# A nanobody against the Ku domain of Actinosynnema mirum Ku

The surface considered here is a patch of strands, loops and helix on the Ku domain of the non-homologous end joining protein Ku from Actinosynnema mirum. It mixes hydrophobic side chains with polar and charged ones.

Target sequence: TVGLVSFPVRLTPVRQERGVRLHQVHRVDGGRVRHRRVCELCGEELEAADLARGHDSGAGVVLVEDEELAGLRALPSRAVEVVQFSPAGQVDPVLLGRAYYLEPEEPGTGSYSVLREVLERGGLVGIARVPLRGREVVAVVRPRGGVLVLQVLVWAEEVREPDFVV

Starting nanobody (VHH) sequence: ELQLVESGGGLVQAGGSLTVSCAASGRTSNIYLMGWSRQAPGKERELVAVITSDGVIAYADTVKGRFTISRDNAKNTLYLQMNSLKPEDTAMYYCAAVLSRGDGNLYWGQGTQVTVSG

Here is the predicted structure of the unmutated complex.
């Protein structure tokens, strides 16, 4: 249970949020519908630059930075500790959550490249521990497109059971 | 259960050569891969070379062309031949092995010291 390979990386979310968006438009000319924002405390009409996201913590409103919400920005450097190896086919895809590209950082670039090559050519994935959002999570590390991808494992309790019978 | 014992470390001059060995004993069936890592004073442990049971070999860029990993399946022994040694290669060298029985446990030896002077 001693950590076996540990190396610093930056994590970049794999998914970019994209989708087809349909918007309300004025039937006559196709102009987009706009809404005006007004602060409930001061009554002023607000521009986009005046806005932030808040969370009601019970003790007051806590502002949340846009970078934390975007999910598209690289996360700060952190150590990925590979504790286990498994054949790639033994991981149930239902257990796989959010994915990140791993960007190697010194001094770990040698370990990163060796790991990537052995996982790729050996048909393996790594099971790793990594700190995320103030806690340690378990994740699968796999090669893809010449880089390593880390994908967080969800607990079995977090997987919804089917609510229908076939 | 699986035990790994390294040997062959020592003091060598820059430009010289040295071979370290790792003897595997106990439950040696189903070894999936073996490899070498090293740890220099004040630095983190880094993978140096690995070899899988089906012959896949990988090296860290810093040792490629100078180091050769091999194994003798009959003796369950892993080797690392190190040529053109540099002071930067000074480190404790650790043997590692992974069993292929699906749980992927990784085993380490106690290490053997390689010191390159000059």
């Amino acid at each position: 249970t001693v950590g076996l390979v540990s190396f610093p990386v930056r994590l970049t979310p794999v998914r970019q949020e994209r989708g087809v968006r349909l918007h309300q438009v004025h039937r006559v000319d196709g102009g987009r519908v706009r809404h005006r924002r007004v602060c409930e405390l001061c009554g002023e009409e607000l521009e986009a630059a005046d806005l932030a996201r808040g969370h009601d913590s019970g003790a007051g409103v806590v502002l949340v930075e846009d970078e934390e919400l975007a999910g598209l920005r690289a996360l700060p450097s952190r150590a990925v500790e590979v504790v286990q190896f498994s054949p790639a086919g033994q991981v149930d895809p239902v257990l796989l959550g959010r994915a990140y590209y791993l960007e190697p950082e010194e001094p770990g670039t040698g370990s990163y490249s060796v790991l990537r090559e052995v996982l790729e050519r050996g048909g393996l994935v790594g099971i790793a521990r990594v700190p995320l959002r103030g806690r340690e999570v378990v994740a699968v590390v796999r090669p893809r497109g010449g880089v390593l991808v880390l994908q967080v494992l969800v607990w079995a309790e977090e997987v919804r059971e089917p609510d229908f019978v076939v | 259960e699986l035990q790994l014992v390294e040997s062959g470390g020592g003091l060598v001059q820059a430009g010289g050569s040295l071979t370290v060995s790792c003897a595997a004993s106990g439950r040696t069936s189903n070894i999936y891969l073996m490899g070498w890592s090293r740890q220099a004073p004040g630095k983190e442990r880094e993978l140096v070379a690995v070899i899988t049971s089906d012959g896949v070999i990988a090296y860290a860029d810093t040792v490629k062309g100078r180091f050769t990993i091999s194994r003798d399946n009959a003796k369950n022994t892993l080797y690392l031949q190190m040529n053109s040694l540099k002071p930067e290669d000074t480190a404790m060298y650790y043997c590692a092995a992974v069993l292929s029985r699906g749980d992927g446990n990784l085993y380490w030896g106690q290490g053997t010291q390689v010191t390159v002077s000059g």

All structures and effects on binding are computed, reflecting a model's judgment of the interface rather than measurement. The nanobody is numbered sequentially, not by an antibody scheme. Each variant is made from the running best, initially the starting design, which the model cannot place reliably on the target.

## CDR3 and CDR2

N105F, in CDR3, scores level with the starting design. The phenylalanine only grazes target Q84 and is not kept.

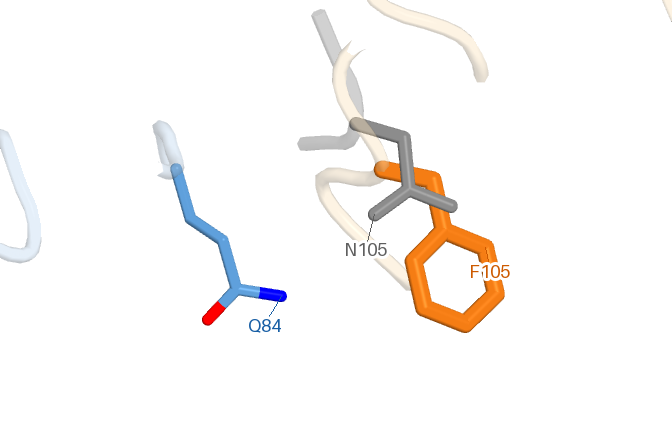
N105F beside target Q84, with the old side chain gray, the new one orange and target residues blue. Each close-up shows one of several predicted models, with close polar atoms joined by dashes; the text counts only contacts that most of the models share.

A58H in CDR2, with D103L and N105Y in CDR3, scores below the starting design. Neither design has a dependable pose, so contacts cannot explain the decline.

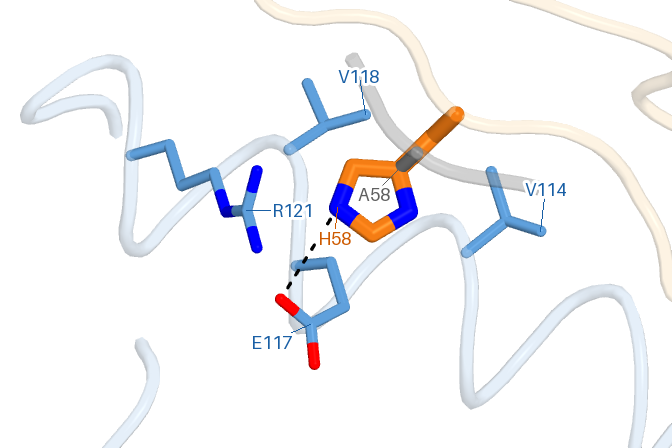
A58H with target V114, E117, V118 and R121.

L106T, in CDR3, is a far better predicted binder and becomes the running best. The nanobody now takes a defined position, with T106 lying against target G3 and L4 and its backbone hydrogen bonded to that of V2. Its hydroxyl also bonds to the backbone of target L4. Leucine cannot make that side-chain bond, which plausibly helps anchor the loop.

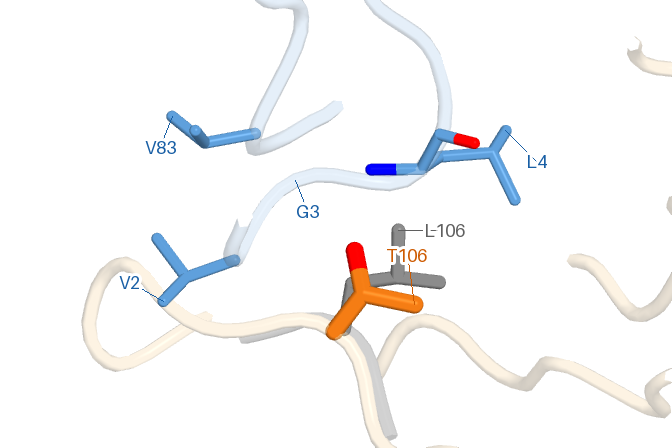
L106T with target V2, G3, L4 and V83, the old binder overlaid on the new pose.

Y59V, in CDR2, is computed to be neutral. Either side chain only brushes target V114 and E117. New contacts elsewhere, including a hydrogen bond from binder W108 to the backbone of target V2, bring no net gain, and Y59 stays.

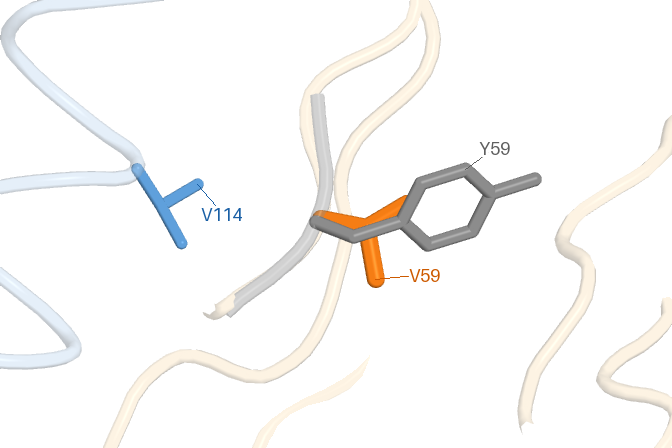
Y59V beside target V114.

D103T, G104S and N105G together score about the same as the running best and are not adopted. The backbone of S104 gains a hydrogen bond to target Q84, and binder R101 settles against P87 and L124. Losses elsewhere, including binder Y32's packing against target F85, may offset these gains.

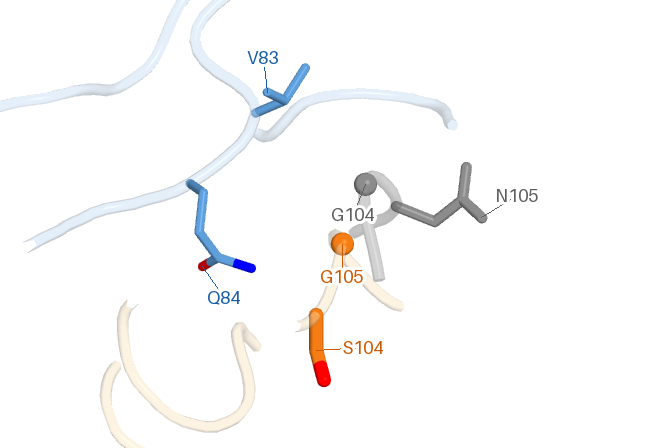
G104S and N105G with target V83 and Q84, the old binder overlaid on the new pose.

## The hydrophobic face around target L4, F85 and V118

V50E in CDR2, with A96F and S100V in CDR3, is computed to be strongly unfavorable, and the pose becomes uncertain. Beforehand, V50 rests on target V114 and V118, A96 skims L4, and S100 has no lasting contact. A carboxylate against two valines is probably costly, although the bulky F96 could also contribute.

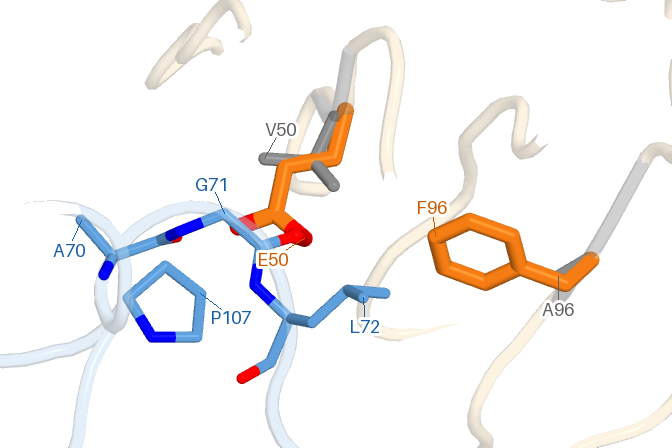
V50E and A96F with target A70, G71, L72 and P107, the old binder overlaid on the new pose.

Y32V in CDR1, with A96M and G104Q in CDR3, scores far below the running best and cannot be placed reliably. It removes a ring that lies against target F85 and L124 and enlarges two residues that only graze the target. Lost packing or crowding could be responsible.

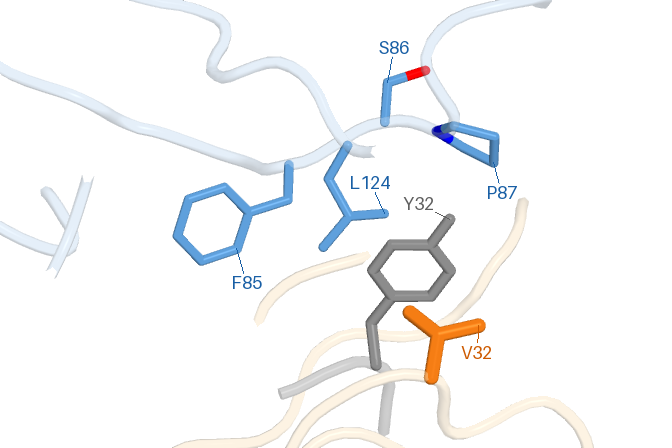
Y32V with target F85, S86, P87 and L124.

L33F, V50L and G102T, one in each CDR, give a far poorer predicted binder with no settled pose. In the running best, L33 contacts target L4 and F85, V50 meets V114 and V118, and G102 brushes Q84. The first two mutations preserve hydrophobicity, so shape may matter, but losing the flexible glycine is another possible cause.

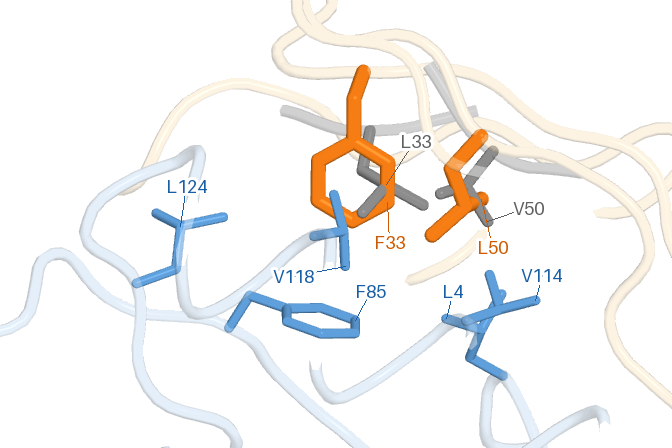
L33F and V50L with target L4, F85, V114, V118 and L124.

## CDR3 along the target strands

S100I, N105M and T106Y score far below the running best, leaving the pose undefined. Of the replaced residues, only T106 has substantial contacts. Tyrosine cannot put its hydroxyl where threonine's reaches the backbone of target L4, making T106Y the likeliest cause, though it is not isolated here.

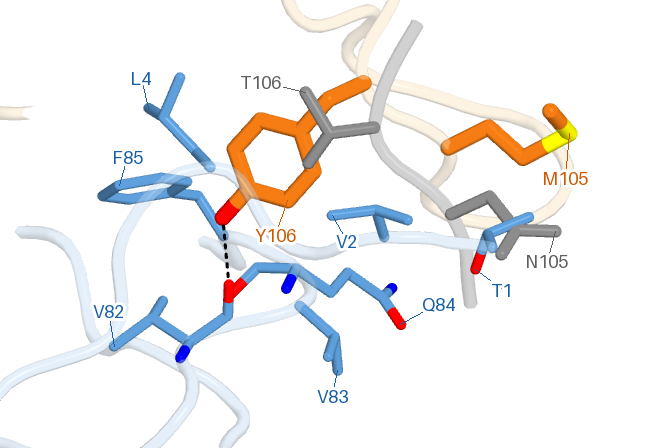
T106Y and N105M with target residues including V2, L4, V83 and Q84.

S100K, G104S and N105G are computed to be favorable and are carried forward together. The new residues lightly touch target Q84, R129 and V83, respectively, while binder L33 loses its packing against L4, so contacts do not explain the gain. G104S and N105G were neutral alongside D103T, suggesting that gaining K100 or retaining D103 matters.

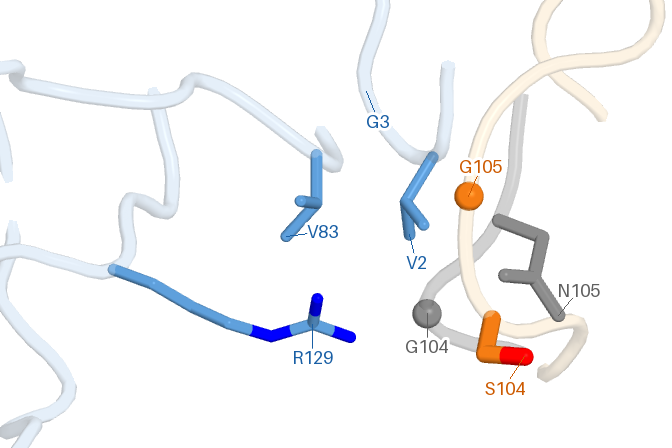
G104S and N105G with target V2, G3, V83 and R129.

## The target helix and neighboring strands

A58Y, in CDR2, is a far poorer predicted binder. Alanine fits against V114 and E117 on the target helix, whereas tyrosine leaves no reliable pose. This single mutation suggests that there is too little room for an aromatic ring.

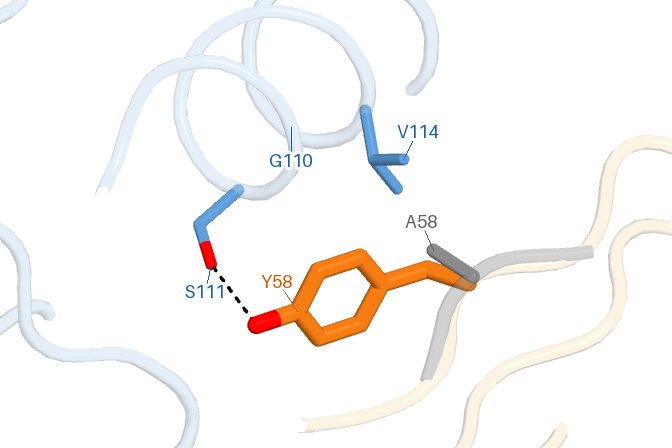
A58Y with target G110, S111 and V114, the old binder overlaid on the new pose.

K100S, G105N and T106L, which restore three starting residues in CDR3, score far below the running best. The defined pose disappears, along with T106's contacts with target G3 and L4. This agrees with the earlier effect of L106T, although the other reversions may share the cost.

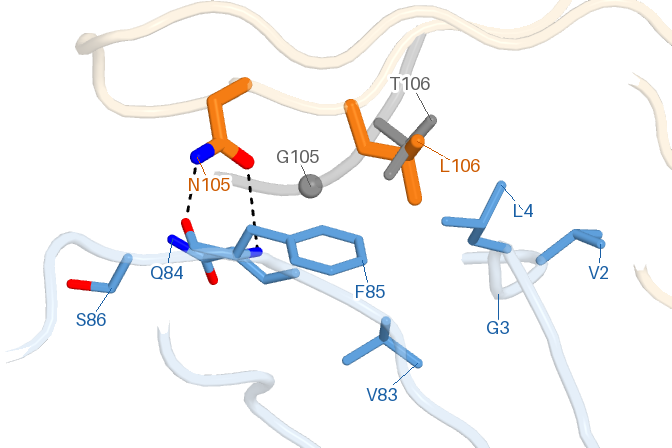
T106L and G105N with target V2 to L4 and V83 to S86, the old binder overlaid on the new pose.

N30S, I57T and R101S, one in each CDR, score above the running best and are all retained. Position 30 still has no steady contact, position 57 keeps its backbone hydrogen bond to target R121, and position 101 still skims Q84. These unchanged contacts leave the improvement unexplained.

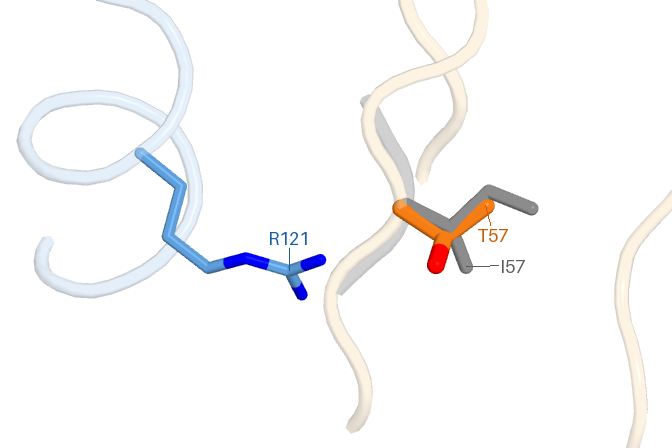
I57T beside target R121.

## CDR1 and CDR3 near target F85 and L4

Y32Q scores slightly above the running best and is carried forward. Tyrosine's packing against target F85 and L124 gives way to glancing contact. The ring therefore appears dispensable in this background, although the contacts offer no reason for the small gain.

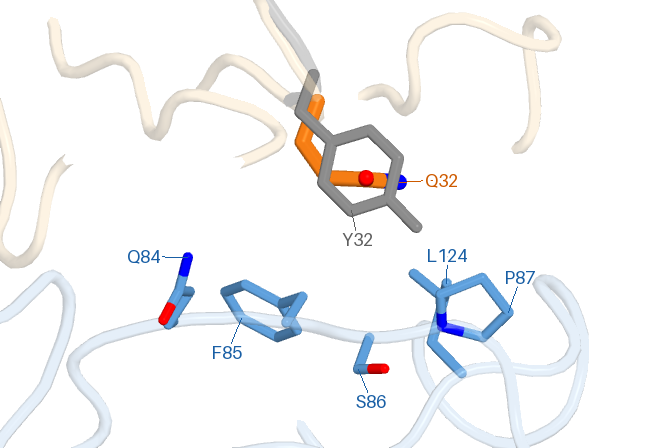
Y32Q with target Q84, F85, S86, P87 and L124.

T106F is computed to be unfavorable. Phenylalanine still lies against target G3 and L4, but the hydrogen bonds to V2 and L4 are lost, as is binder V98's packing against L4. New contacts from binder A58 and G102 do not compensate. This suggests that hydrophobic contact alone cannot replace threonine's hydrogen bonding.

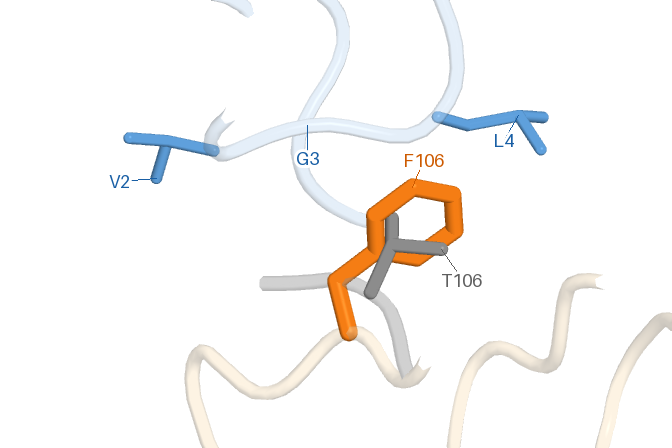
T106F with target V2, G3 and L4.

L99Y, in CDR3, scores level with the running best and is not kept. A light touch on target Q84 shifts to F85. Binder S101 gains a backbone bond with F85, and Q32 and L33 gain packing, while V98 loses its hold on target L4. Additional contacts need not improve predicted binding.

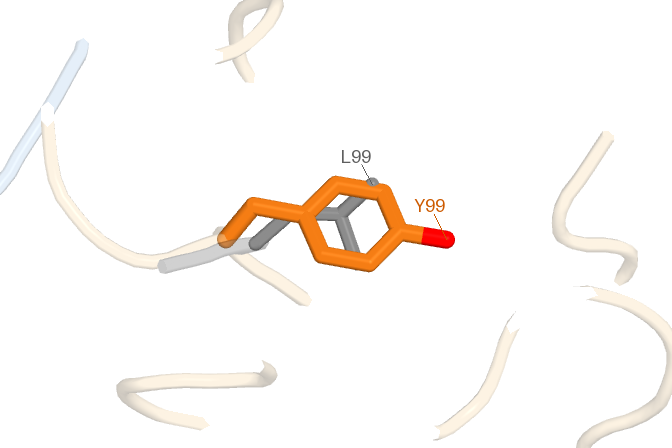
L99Y, with no target residue close enough to be drawn.

Q32N is computed to be neutral, so Q32 remains. The shorter amide hydrogen bonds to the backbone of target F85, but binder V98 again stops packing against L4, possibly canceling the benefit.

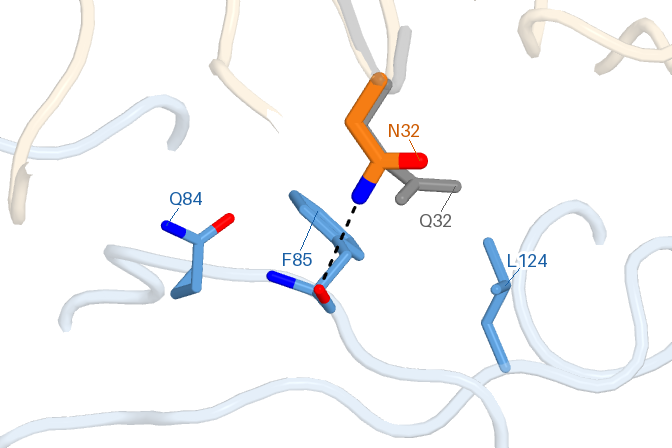
Q32N with target Q84, F85 and L124.

## The whole interface

The best design carries N30S, Y32Q, I57T, S100K, R101S, G104S, N105G and L106T. It is a far better predicted binder than the start, with an interface modelled at moderate confidence.

Final sequence: ELQLVESGGGLVQAGGSLTVSCAASGRTSSIQLMGWSRQAPGKERELVAVITSDGVTAYADTVKGRFTISRDNAKNTLYLQMNSLKPEDTAMYYCAAVLKSGDSGTYWGQGTQVTVSG

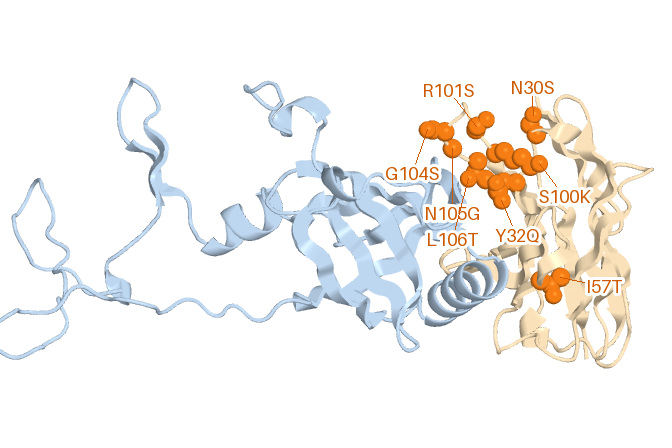
The final complex, with the target pale blue, the binder pale orange and side chains that differ from the start as orange spheres.

The predictions most clearly favor threonine at binder position 106, where it fits against target G3 and L4 and hydrogen bonds to the target backbone. Beside it, G105 pairs its backbone with that of target V83.

They also favor hydrophobic cover for the target's nonpolar face. Binder L33 and V98 meet F85; L47, V98 and W108 meet L4; and L47 and V50 rest on the helix around V114. Further along that helix, the small A58 fits against target E117 and V118, V56 and the backbone of T57 engage R121, and framework K64 forms a salt bridge with E117. The roles of L47, V56, K64, V98 and W108 rest on modelled contacts alone, since none is mutated. At position 32, either glutamine or asparagine serves.

The predictions disfavor leucine or an aromatic ring at 106 and tyrosine at 58. Charge or added bulk at 50, and larger residues at 33 and 96, also look risky, though that evidence comes only from combined mutations.